User: The target is the MqsR (motility quorum-sensing regulator) toxin from Halanaerobium.

Target sequence: MASANKLEINNFLSRMREVIGKINGFHFVDREKNLNSLYKHGLKIDIAKFYIETLEVKDYWKGPEPDDKEFNNYDWWFFAREINTALGNTLFYIKLRIETRGREQVICLSFHEADYPIDFPYK

Starting minibinder: SEKERRARREFLQRQLKGLLIFAKELIAHYRKLNGGTFDFTRDERRKVAKTFALIADTLRQLAEVN

Folding the sequences together gives this model.
Amino acid sequence: MASANKLEINNFLSRMREVIGKINGFHFVDREKNLNSLYKHGLKIDIAKFYIETLEVKDYWKGPEPDDKEFNNYDWWFFAREINTALGNTLFYIKLRIETRGREQVICLSFHEADYPIDFPYK
Amino acid sequence: SEKERRARREFLQRQLKGLLIFAKELIAHYRKLNGGTFDFTRDERRKVAKTFALIADTLRQLAEVN
Repeated sequence: MASANKLEINNFLSRMREVIGKINGFHFVDREKNLNSLYKHGLKIDIAKFYIETLEVKDYWKGPEPDDKEFNNYDWWFFAREINTALGNTLFYIKLRIETRGREQVICLSFHEADYPIDFPYK
Repeated sequence: SEKERRARREFLQRQLKGLLIFAKELIAHYRKLNGGTFDFTRDERRKVAKTFALIADTLRQLAEVN
């Protein structure tokens, strides 16, 4: 059973699109797996940003899930979608969080090939 | 070295292919938002222009690699 209903997902996506569009509203975490995936597929961060901005309810996988660490922290939301890249149509795993401490930002922790098939609750 | 030039050429070719695919998808997306027309907003036109600038720069770099 999905952790969120369609209204909750739409609310998250609407808020995400609002924040990511602001100056400095997007942080793509430059971990090796993310950067290698961009390099491999002929993508750039701005292109990844576009595919994040255009996520829909049908792309929802799971979440919100709290960060295990700190008290009352921001939740992680998990999506996946097929993206047509230099290597062909590829399923990408996308892990997002909206942070509101200081300047609001959308944090993209994961943007890379999905390792396994994903079961989409609302596809 | 020859190996380094070939690797750079292959990377730029992959980047070019990705940018061309993205440009097509970006334009299709904005047309859908604008009733099937090319009457894009200023911000949408800027995004398309940025994409084609990256394509042009990639082509320029390819022209300098052999």

Model: All structures and binding effects discussed here are computed, not measured.

User: With the starting binder as the template, does K3Q leave predicted binding intact?

Model: Yes, essentially untouched. Position 3 lies in the binder's first helix, and neither lysine nor glutamine makes lasting contact with the target from there. The template keeps K3.

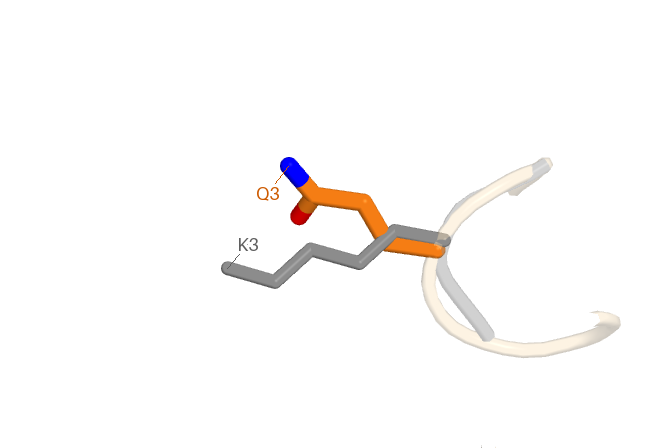
K3Q, with the old side chain gray and the new one orange; target residues, blue in close-ups, are too distant to appear here. Each close-up shows one of several predicted models, with close polar atoms joined by dashes; a bond that most other predictions lack is treated as absent in the text.

User: Is I21N tolerated without loss of predicted affinity?

Model: No, much of it is lost. The binder's I21, in the first helix, rests against target N84. Asparagine keeps that contact and adds a hydrogen bond to the backbone of target T85. That bond may not repay the cost of stripping water from a polar side chain.

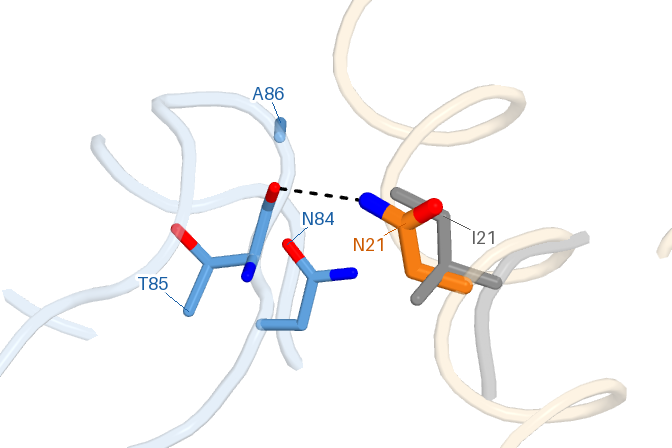
I21N beside target N84, T85 and A86.

User: What's the verdict on I21W?

Model: Neutral, with predicted binding about unchanged. Tryptophan lies against target N84 and T85, and binder R14 gains contact with target A86. However, binder K17 loses its hydrogen bond to the A86 backbone, and binder F22 and L54 part from target Y51 and K44, respectively. Position 21 seems to suit hydrophobic side chains, with no net benefit from extra bulk.

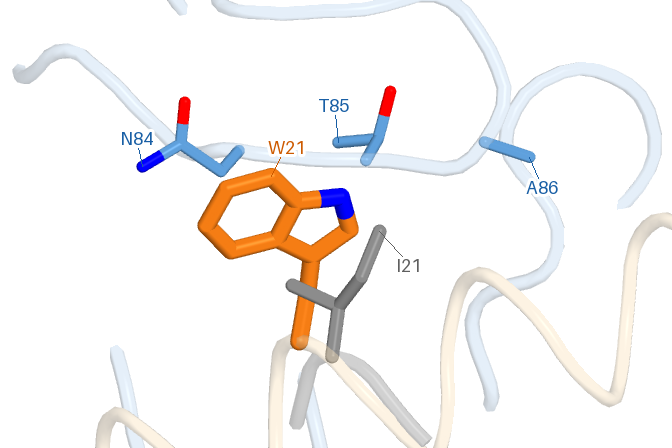
I21W beside target N84, T85 and A86.

User: Can you tell me whether H29T improves or worsens modelled binding?

Model: It worsens it greatly. H29, further along the binder's first helix, touches F50 and T54 on a target helix. The shorter threonine reaches only F50, which suggests that covering this surface takes a larger side chain.

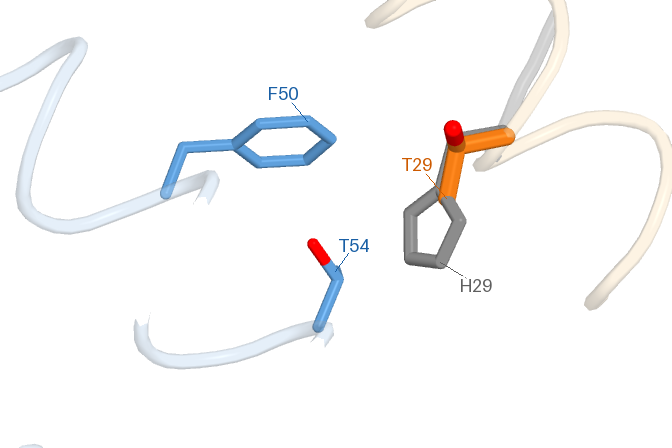
H29T with target F50 and T54.

User: Would F22K be expected to strengthen the binder's grip?

Model: No, the predicted grip is far weaker. The binder's F22, in the first helix, nestles against target I47, F50 and Y51. The lysine candidate cannot be placed reliably, so its contacts are unknown, but a charge is probably a poor match for that hydrophobic patch.

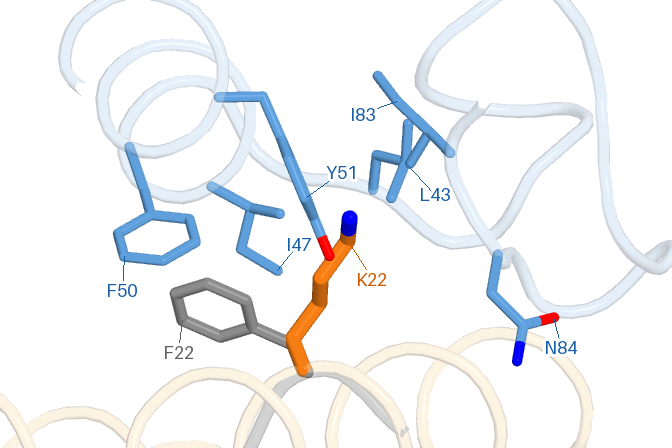
F22K laid onto the template's pose, with target L43, I47, F50, Y51, I83 and N84.

User: Does F22V leave predicted binding intact?

Model: No, it impairs it severely. Valine still meets target I47 and Y51 but loses F50. Being hydrophobic is evidently not enough: valine lacks the ring's reach, and its branching near the backbone may also suit the helix poorly.

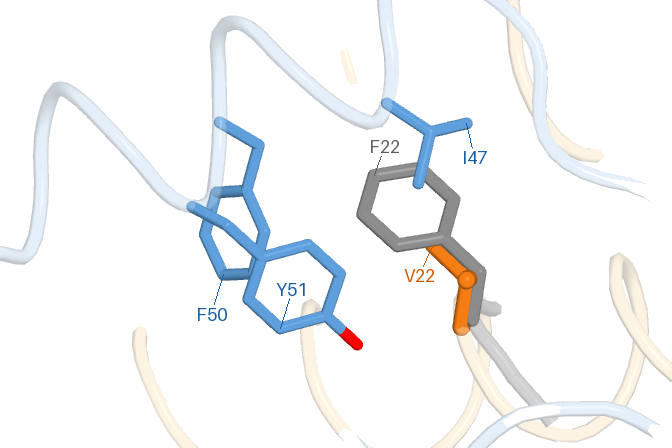
F22V with target I47, F50 and Y51.

User: Is G18I tolerated without loss of computed affinity?

Model: No, it falls sharply. G18, in the binder's first helix, only grazes target loop residues G42 and A86. Isoleucine presses on G42, and binder R14 gains contact with A86, but binder F11, F22 and L54 lose target Y39, Y51 and K44, respectively. The added bulk may wedge the two surfaces apart.

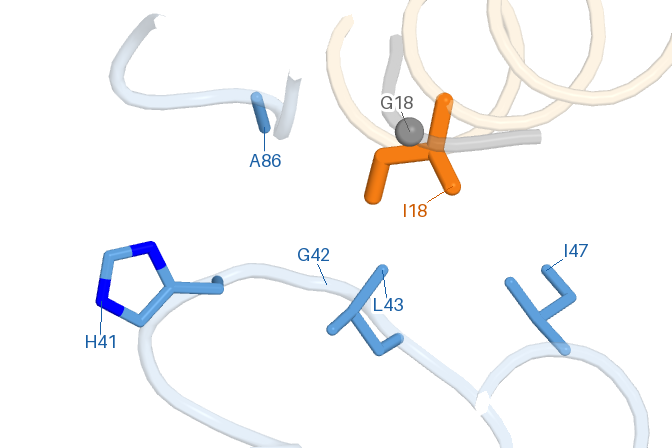
G18I among target H41, G42, L43, I47 and A86.

User: What's the verdict on F22S?

Model: Neutral: predicted binding is about the same, so the template keeps F22. Serine holds on to target I47 but loses F50 and Y51, while binder Q15 picks up target G42 and binder K50 picks up target D46. Those additions may compensate, though the contacts don't fully explain why serine fares so much better than valine.

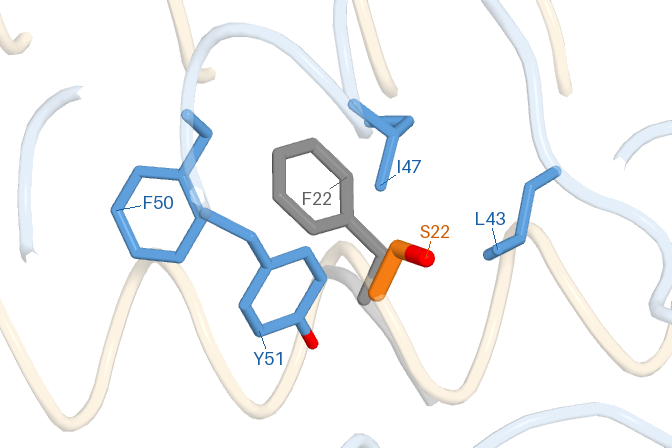
F22S with target L43, I47, F50 and Y51.

User: Can you tell me whether E25W improves or worsens predicted binding?

Model: It worsens it considerably. E25, in the binder's first helix, only brushes target Y51 and N84, whereas tryptophan lies against target Y51, T54 and R81. Binder Q15, L19 and K47 also gain target K44, I47 and F50, respectively. Yet binder L26 and H29 both lose F50, so the large ring may shift the helix away from more valuable contacts.

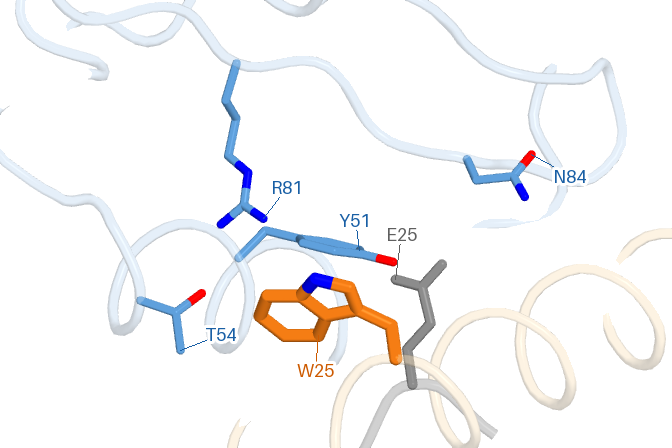
E25W with target Y51, T54, R81 and N84.

User: Would G18D strengthen the modelled grip on the target?

Model: No, it weakens it drastically. Glycine sits close to target G42 and A86, but with aspartate no dependable bound arrangement emerges. Together with G18I, this suggests there is little room here, and burying a charge could add to the penalty.

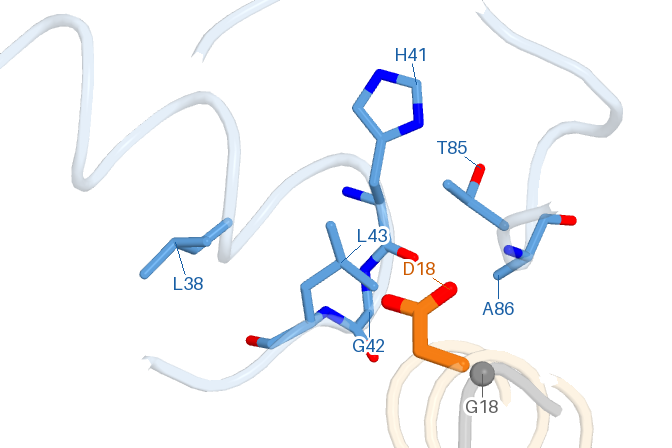
G18D laid onto the template's pose, with target L38, H41, G42, L43, T85 and A86.

User: Does R14A leave computed binding intact?

Model: No, it impairs it. R14, in the binder's first helix, donates a hydrogen bond to the backbone of target K40. Alanine gives that up and only skims target G42 and A86, apparently offering too little in return.

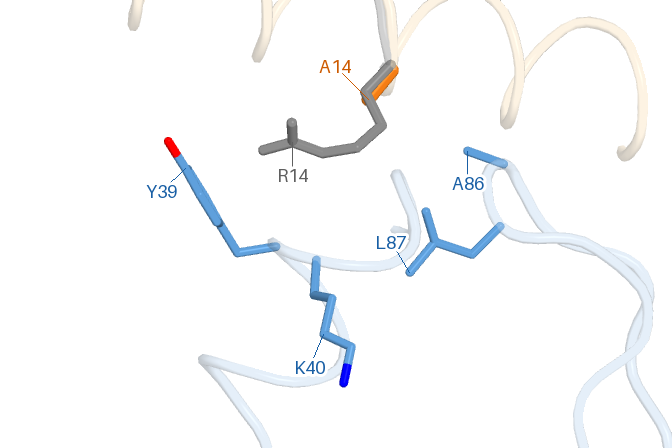
R14A with target Y39, K40, A86 and L87.

User: Is F11Q tolerated without loss of predicted affinity?

Model: Yes, with affinity expected to be about unchanged. F11, in the binder's first helix, leans on target Y39. Glutamine does too, and adds a hydrogen bond to its backbone, which may make up for the missing ring. The template is still the starting binder.

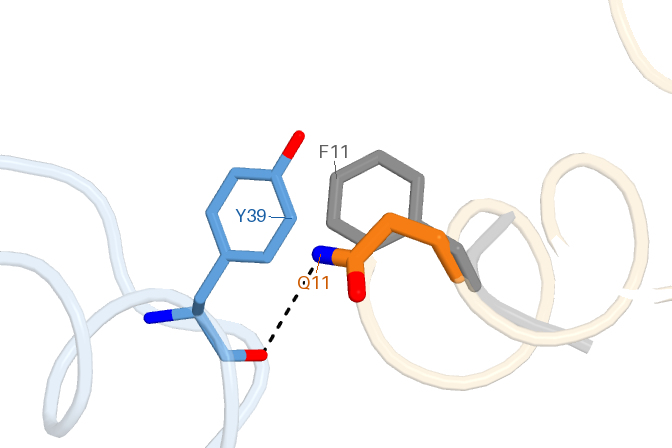
F11Q beside target Y39.

User: What's the verdict on L54F?

Model: Favourable: predicted binding improves, and this candidate becomes the template. Position 54 sits in the binder's second helix, where both leucine and phenylalanine contact target K44. Binder L19 now meets K44 as well, so the gain may come from a snugger fit around that lysine's hydrocarbon stem.

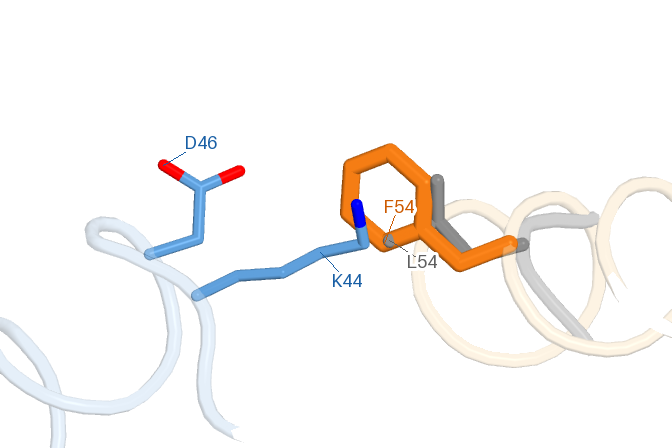
L54F with target K44 and D46.

User: Can you tell me whether F54D improves or worsens modelled binding?

Model: It improves it, and D54 is carried forward. Aspartate keeps the contact with target K44, while binder L19 loses it and binder R14 settles against target Y39. Attraction to the positive K44 might help, but aspartate also lies near the negative target D46, so the contacts don't clearly explain the gain. With both phenylalanine and aspartate ahead of leucine, hydrophobicity alone cannot be the rule here.

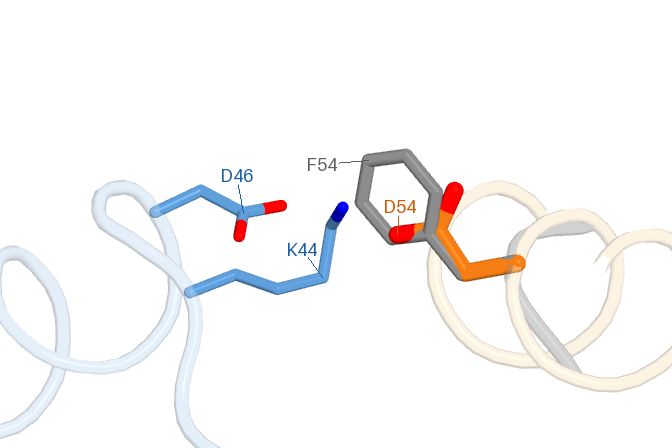
F54D with target K44 and D46.

User: Would E25L be expected to strengthen the grip?

Model: No, predicted binding stays roughly where it is. In this template, binder E25 forms a hydrogen bond with target Y51. Leucine trades that for nonpolar contact with target F50 and Y51, while binder R14 stops resting against target Y39. The exchange seems about even, and E25 stays.

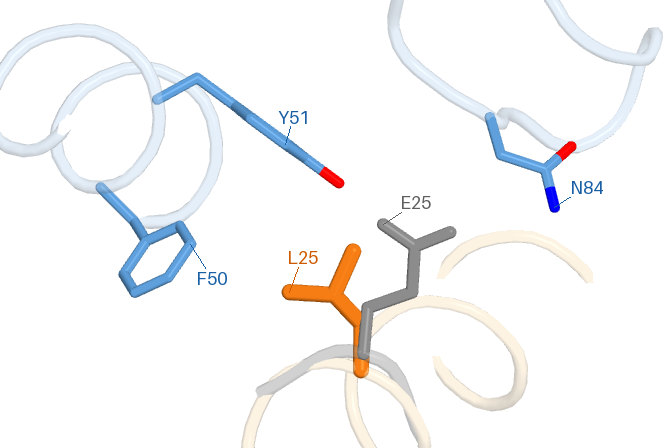
E25L with target F50, Y51 and N84.

User: Does R14V leave predicted binding intact?

Model: Yes, and it improves it, making this candidate the template. Binder R14 lies against target Y39 and hydrogen-bonds to its backbone, whereas valine makes only glancing contact with target Y39, K40, H41, G42 and A86. Those contacts don't account for the gain. Valine may fill the space better than alanine while giving up less freedom than arginine, although R14A belongs to a different template.

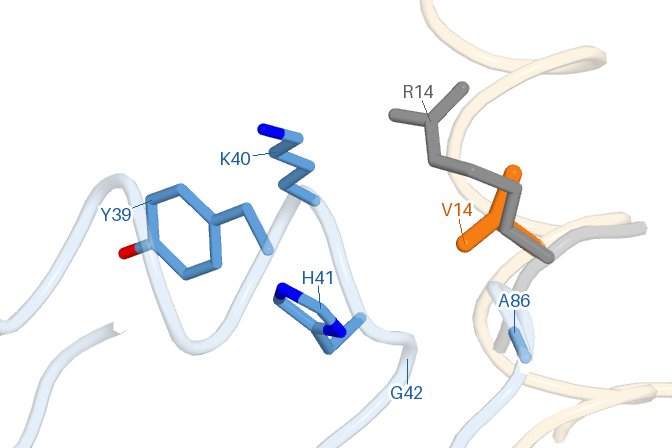
R14V with target Y39, K40, H41, G42 and A86.

User: Which candidate ranks best overall?

Model: The one carrying R14V+L54D relative to the start. It is predicted to bind far better than the starting binder, and its interface is modelled with confidence.

Its sequence: SEKERRARREFLQVQLKGLLIFAKELIAHYRKLNGGTFDFTRDERRKVAKTFADIADTLRQLAEVN

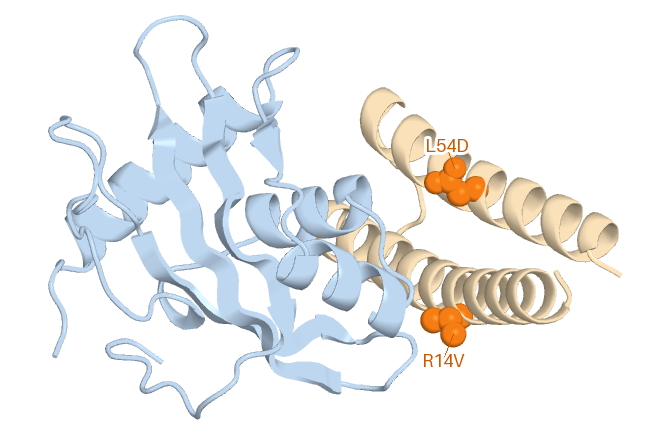
The whole complex, with the target pale blue, the binder pale orange and the R14V+L54D side chains as orange spheres.

User: What does this target want from a binder?

Model: The predictions favour a first helix that covers the target's I47, F50 and Y51 patch, here through binder F22, L26 and H29. Avoid threonine at 29 and lysine or valine at 22, although serine at 22 is tolerated. Facing target N84, binder position 21 does best with a hydrophobic side chain. Binder E25 hydrogen-bonds to N84 in the best candidate; leucine is acceptable there, while tryptophan is costly on the starting template.

Near the target's loops, the predictions favour glycine at binder position 18 and valine at 14, with binder K17 bonding to the backbone of target A86. Either phenylalanine or glutamine at binder position 11 serves against target Y39.

On the second helix, the best candidate's K47 and K50 form salt bridges with target E53 and D46, respectively, though no substitution tests them. Aspartate is favoured at binder position 54 despite the like charge nearby. Throughout, the predictions argue against bulk that adds contacts locally while dislodging the binder's hold on the target's aromatic residues.